Which surface of the target does the binder cover? The target is an acylphosphatase from Hyphomicrobiales, or perhaps one domain of it, and the binder is a small helical protein of 89 residues. The covered surface combines part of a helix, the edge of a strand and the loops beside them. It is a mixed patch, with charged side chains of both signs, small nonpolar residues and exposed backbone.

How do we know what happens there? Structures and outcomes alike are computed, not measured, so whether any of these designs really binds is unknown.

What are the two starting sequences?

Target: MSSKLATRLLIRGRVQSVGYRAWFAAEAERRRLTGWVRNRRDGSVEALILAPAETLHDLIEASRSGPPAARVTEVAFSEEDVQESEAGPGFDVRPTA

Starting binder: MLTPEERVRRALRKLLRDMEKDVREGRPFEEADYYFANLAKAGRESEDPEVKRKLFELAAQVLRLYEEAKRTGSFPLEPVIEGVRFLLR

How does the starting binder hold on in the model? Mostly through its second helix. There, binder Glu31 and Asp33 form salt bridges with target Arg21, Lys41 pairs with target Asp92, and Arg44 pairs with target Glu29. Binder Tyr34 packs on target Val93, Arg94 and Pro95, while Asn38 hydrogen-bonds to the backbone of Val93. From the third helix, binder Tyr66 hydrogen-bonds to the backbone of target Ser17. Each step below changes the best design so far, and a mutation is kept only if the prediction improves.

If we make E31D, in the binder's second helix, do we lose affinity? Yes, predicted affinity falls sharply, and Glu31 stays. Glu31 bridges to target Arg21 and hydrogen-bonds to both the side chain and backbone of Thr96. With Asp31 the model no longer places the binder confidently, so the new contacts can't be read. Asp keeps the charge but is shorter, which may leave it unable to serve both partners.

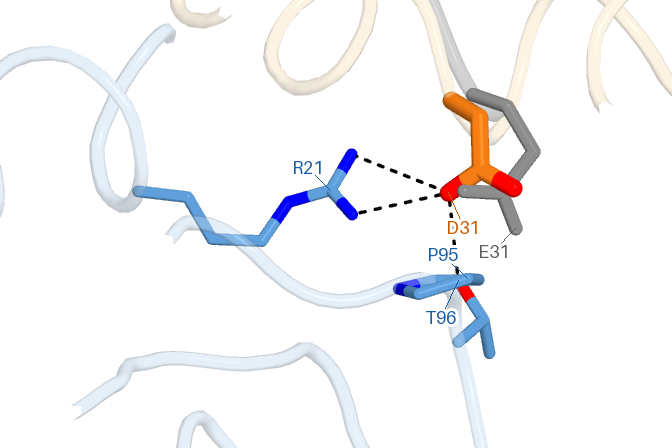
Close-up of E31D, with the old side chain in gray, the new one in orange and target residues Arg21, Pro95 and Thr96 in blue. Each close-up shows one of several predicted models, with close polar atoms joined by dashes; the discussion ignores those that don't recur across predictions.

Is E30H, one residue earlier in the same helix, likely to make the binder stickier toward the target? No, it is predicted to be less sticky, so Glu30 remains. The binder's backbone at position 30 hydrogen-bonds to target Arg21 before and after, so that contact can't explain the drop. Losing a negative charge near a positive arginine may be part of it.

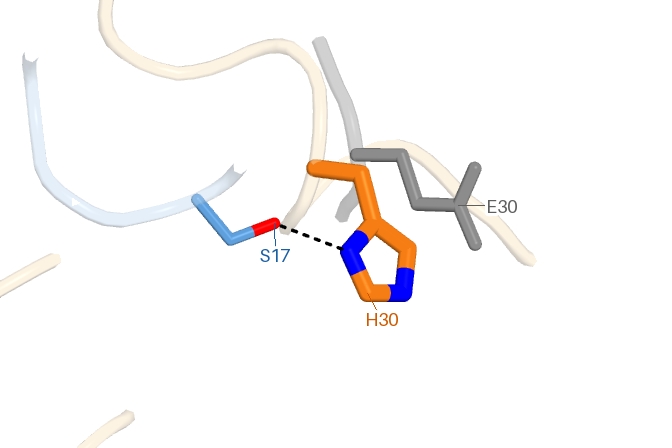
Close-up of E30H, with target residue Ser17 drawn.

Explain how F36Y, further along the second helix, changes binding to the target. It boosts predicted binding, and Tyr36 is carried forward. Phe36 only grazes target Ala22, and Tyr36 shows no lasting contact at this stage either. The contacts therefore don't account for the gain; the ring is kept and a polar hydroxyl is added.

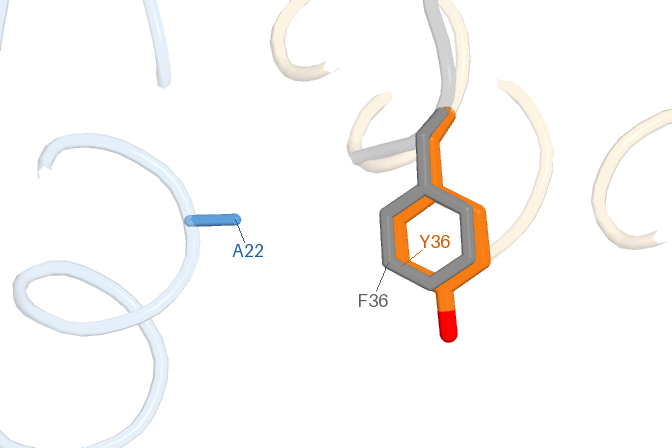
Close-up of F36Y, with target residue Ala22 drawn.

Assume P28A were introduced near the start of the second helix. Is binding to the target predicted to drop? No, it's predicted to rise, and Ala28 joins Tyr36 in the best design so far. Neither Pro28 nor Ala28 touches the target, but binder Tyr36 now packs on target Ala22. Alanine suits a helix better than proline does, so the benefit may come through the binder's own shape.

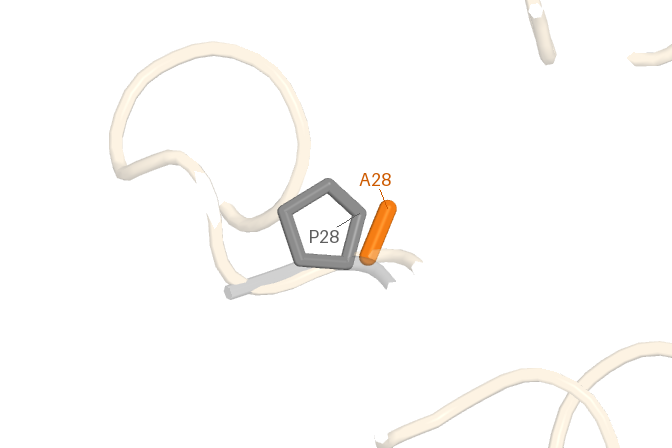
Close-up of P28A, where no target residue is close enough to be drawn.

If we make F56D, in the third helix, do we lose affinity? Yes, affinity is predicted to fall, and Phe56 stays. Position 56 has no steady target contact with either residue. Elsewhere, binder Lys41 gains a hydrogen bond to the backbone of target Pro89, while Tyr36 loses its packing on Ala22. Swapping a large nonpolar ring for a charge may disturb the binder itself.

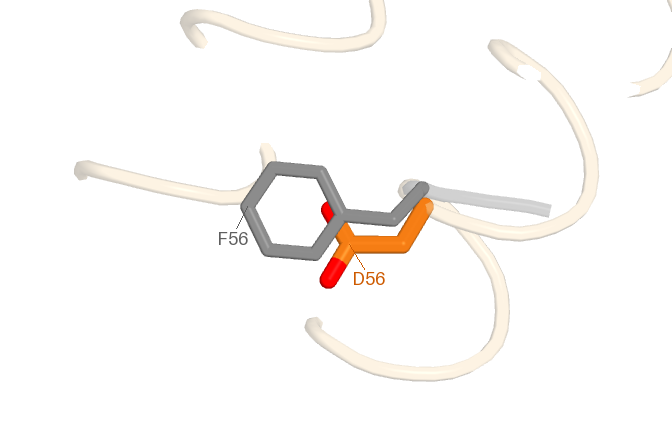
Close-up of F56D, where no target residue is close enough to be drawn.

Is E45V, toward the end of the second helix, likely to make the binder stickier toward the target? No, it is likely less sticky by prediction, so Glu45 is retained. Neither side chain reaches the target, and Lys41 again gains its bond to the backbone of Pro89. The contacts don't explain the loss, though valine does remove a charge.

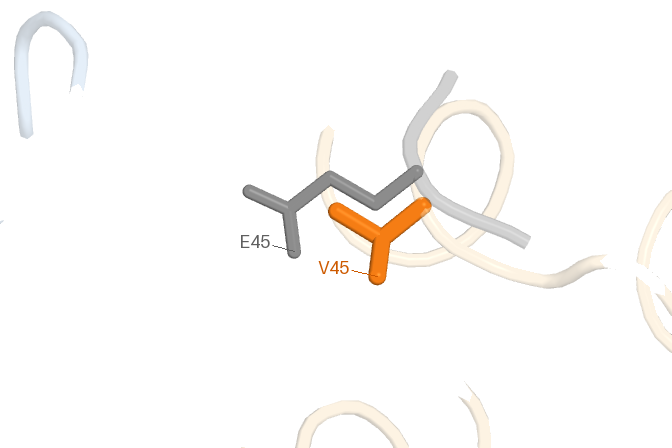
Close-up of E45V, where no target residue is close enough to be drawn.

Explain how Y36R changes binding to the target. It erodes predicted binding badly, and Tyr36 stays. Tyr36 packs on target Ala22; Arg36 holds nothing steadily. Nearby, binder Asp33 also loses its packing on Gly19 and its hydrogen bond to the backbone of Arg21. A long, positively charged chain is probably a poor substitute for an aromatic ring against a small alanine.

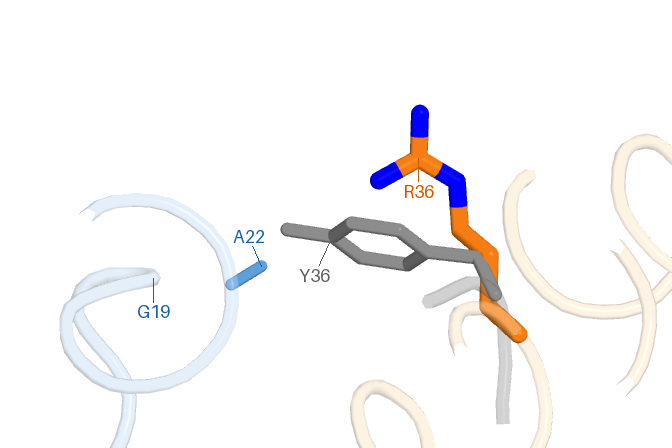
Close-up of Y36R, with target residues Gly19 and Ala22 drawn.

Assume D18Q were introduced in the first helix. Is binding to the target predicted to drop? Yes, it's predicted to drop a long way, and Asp18 remains. Asp18 makes only glancing contact with target Pro95, whereas Gln18 packs against it. Yet Glu31 loses its hydrogen bond to the backbone of Thr96, and Tyr36 loses Ala22. The added local contact evidently doesn't make up for whatever is lost, perhaps including the negative charge.

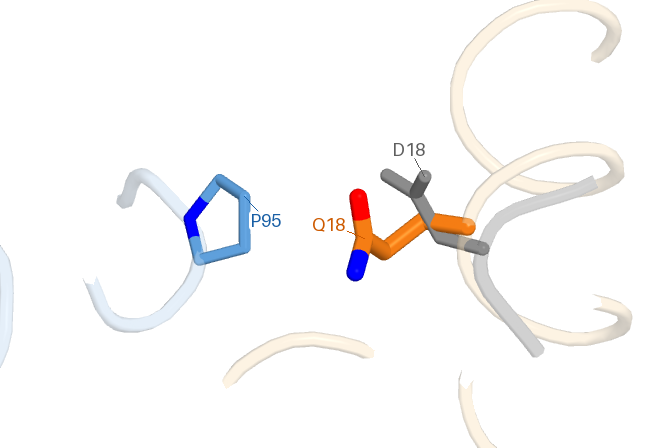
Close-up of D18Q, with target residue Pro95 drawn.

If we make V23M, also in the first helix, do we lose affinity? Yes, the prediction is lower affinity, and Val23 is kept. Neither residue has a steady target contact, but Tyr36 no longer packs on Ala22. Methionine is longer and more flexible than valine, so an indirect effect through the binder's own packing is possible.

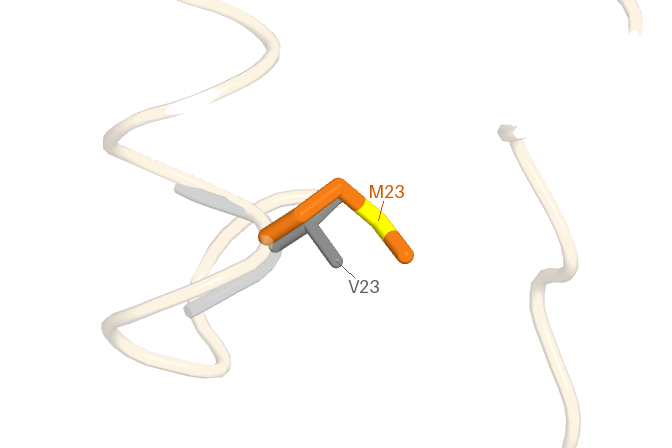
Close-up of V23M, where no target residue is close enough to be drawn.

Is N38V, in the middle of the second helix, likely to make the binder stickier toward the target? No, it is predicted to be less sticky, so Asn38 stays. The Asn38 side chain hydrogen-bonds to the backbone of target Val93, and Val38 has no steady contact. Asp33 also loses its packing on Gly19 and Arg21 and its bond to the Arg21 backbone, while Lys41 gains the Pro89 backbone. A nonpolar side chain can't replace the lost hydrogen bond, which likely matters here.

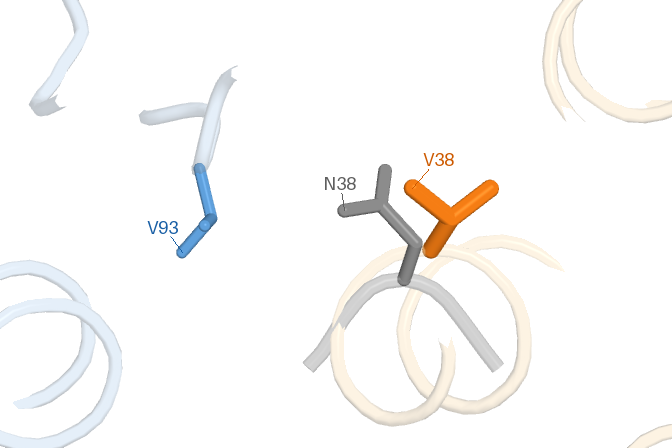
Close-up of N38V, with target residue Val93 drawn.

Explain how Y36F changes binding to the target. It erodes predicted binding, and Tyr36 is kept. This restores the starting residue, now alongside Ala28. Phe36 loses the packing on Ala22, and Glu31 loses its bond to the Thr96 backbone, although Lys41 gains one to Pro89. Since the ring remains, the missing hydroxyl is the likely difference.

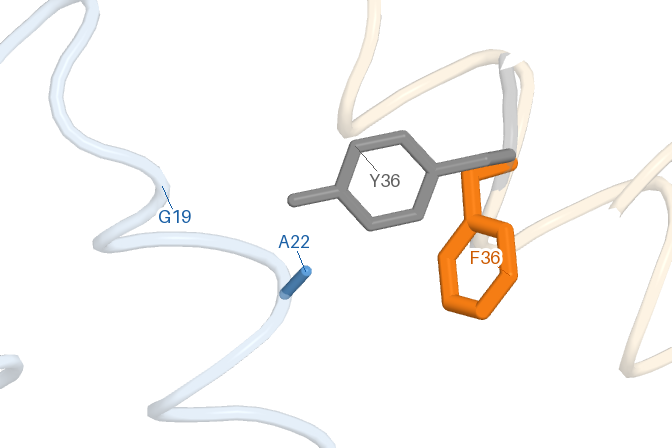
Close-up of Y36F, with target residues Gly19 and Ala22 drawn.

Assume A69G, in the third helix, and S74V, in the loop after it, were introduced together. Is binding to the target predicted to drop? Yes, it's predicted to drop, and both original residues stay. Neither position touches the target before or after, and the only listed change is Lys41 reaching the Pro89 backbone. Glycine often loosens helices, but the pair was made together, so the blame can't be assigned.

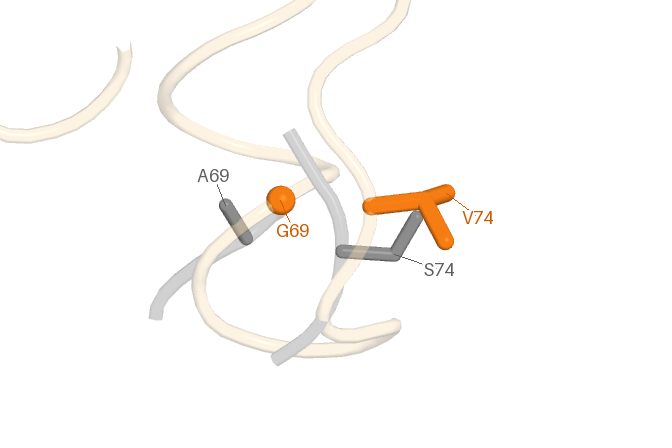
Close-up of A69G and S74V, where no target residue is close enough to be drawn.

If we make D48N, in the loop after the second helix, together with F86Y, in the fourth helix, do we lose affinity? No, predicted affinity is about the same, and neither mutation is adopted. Neither position contacts the target with the old or new residue, which fits the small effect.

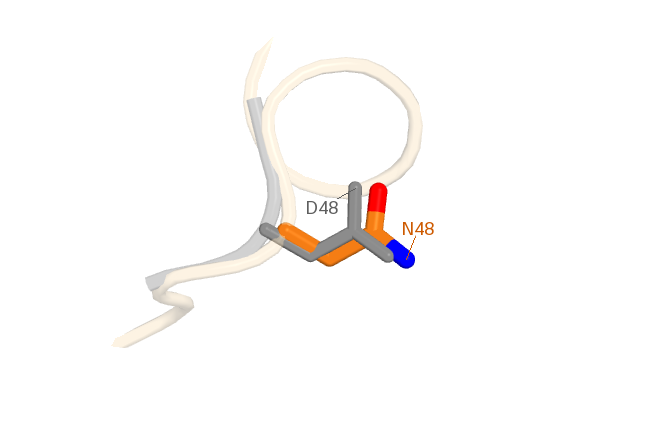
Close-up of D48N, where no target residue is close enough to be drawn.

Is the pair K54R and Y66F, both in the third helix, likely to make the binder stickier toward the target? Yes, it is predicted to be stickier, and Arg54 and Phe66 are both carried forward. Position 54 makes no steady target contact either way. Tyr66 gives up its hydrogen bond to the Ser17 backbone, and Phe66 instead packs on target Ser17 and Val18; binder Ala37 also packs on Ala22. Nonpolar contact with Val18 may help, but the two mutations' shares are not separated.

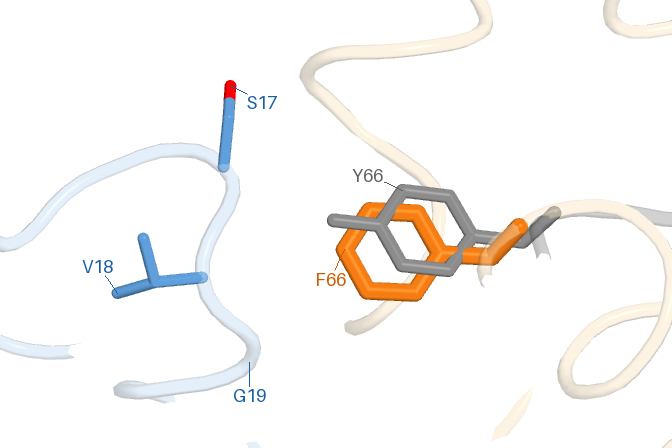
Close-up of Y66F, with target residues Ser17, Val18 and Gly19 drawn.

Explain how D48N alone, on this updated design, changes binding to the target. It leaves predicted binding about as is, and Asp48 stays. The loop position still has no steady target contact, so swapping a charged side chain for a neutral one of similar size appears to matter little.

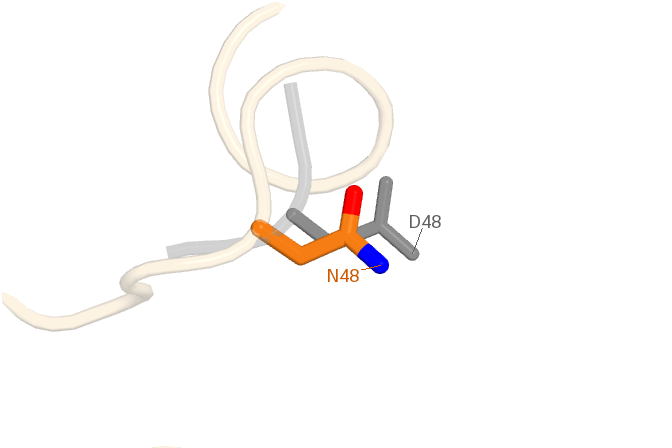
Close-up of D48N, where no target residue is close enough to be drawn.

Assume E31L were introduced in the second helix. Is binding to the target predicted to drop? Yes, it's predicted to drop steeply, and Glu31 remains. Glu31 still bridges to Arg21 and hydrogen-bonds to Thr96, but with Leu31 the model finds no trustworthy placement. Leucine has neither the charge nor the hydrogen-bonding groups for those partners.

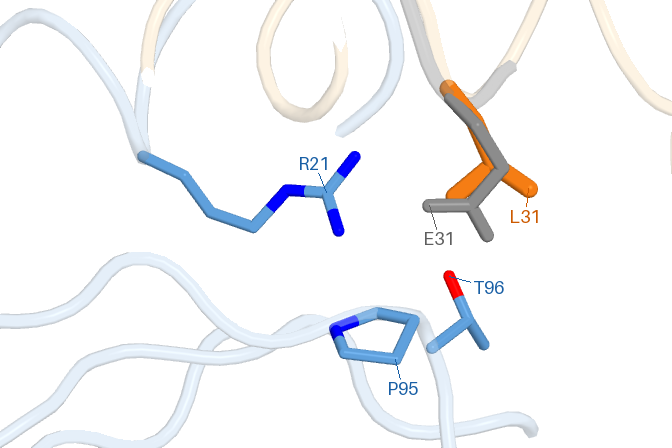
Close-up of E31L laid onto the earlier design's pose, with target residues Arg21, Pro95 and Thr96 drawn.

If we make F29K and E31P together, both in the second helix, do we lose affinity? Yes, predicted affinity falls heavily, and both original residues stay. Phe29 only brushes target Ser17, while Glu31 holds Arg21 and Thr96. The model can't place this variant reliably. Proline removes Glu31's charge and tends to disrupt helices, but the share of F29K is unknown.

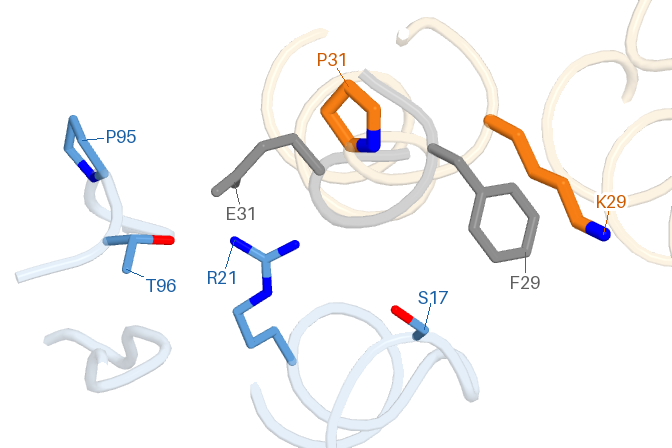
Close-up of E31P and F29K, with target residues Ser17, Arg21, Pro95 and Thr96 drawn.

Which design comes out on top? The one carrying P28A, F36Y, K54R and Y66F, predicted to be far better than the start.

Final binder: MLTPEERVRRALRKLLRDMEKDVREGRAFEEADYYYANLAKAGRESEDPEVKRRLFELAAQVLRLFEEAKRTGSFPLEPVIEGVRFLLR

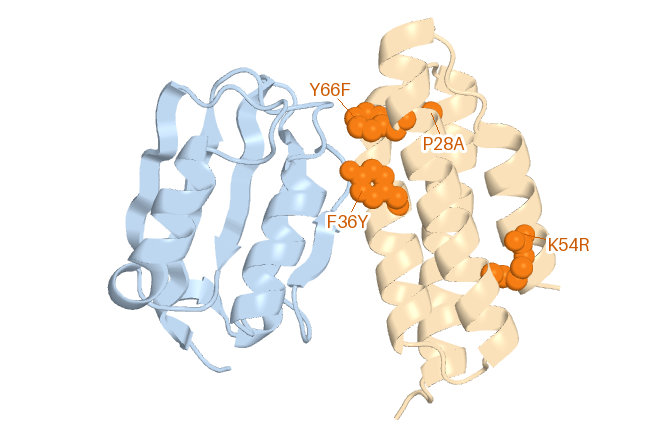
The whole final complex, with the target in pale blue, the binder in pale orange and the side chains that differ from the start as orange spheres.

What does this target want from a binder? The predictions favor a second helix that meets charge with charge. Position 31 is the clearest case: it wants glutamate, since a shorter acid and a nonpolar residue both fare far worse, as does proline paired with F29K. Asp33 toward Arg21, Lys41 toward Asp92 and Arg44 toward Glu29 look valuable from their contacts, though none was itself mutated. Position 38 favors a side chain that can hydrogen-bond to the Val93 backbone, as asparagine does and valine doesn't.

Where does the target want something less charged? Position 36 favors tyrosine facing Ala22, over both phenylalanine and arginine. Position 66 seems to suit phenylalanine against Ser17 and Val18, with the doubt that K54R came with it.

What is best avoided? The predictions disfavor losing the acid at 18 or 30, and placing a charge at 56. Positions away from the target can still matter, as 28 and 23 suggest, while 48 tolerates change. Nor is one extra contact a sure sign of progress: Lys41 gains the Pro89 backbone in several variants that are predicted to bind less well.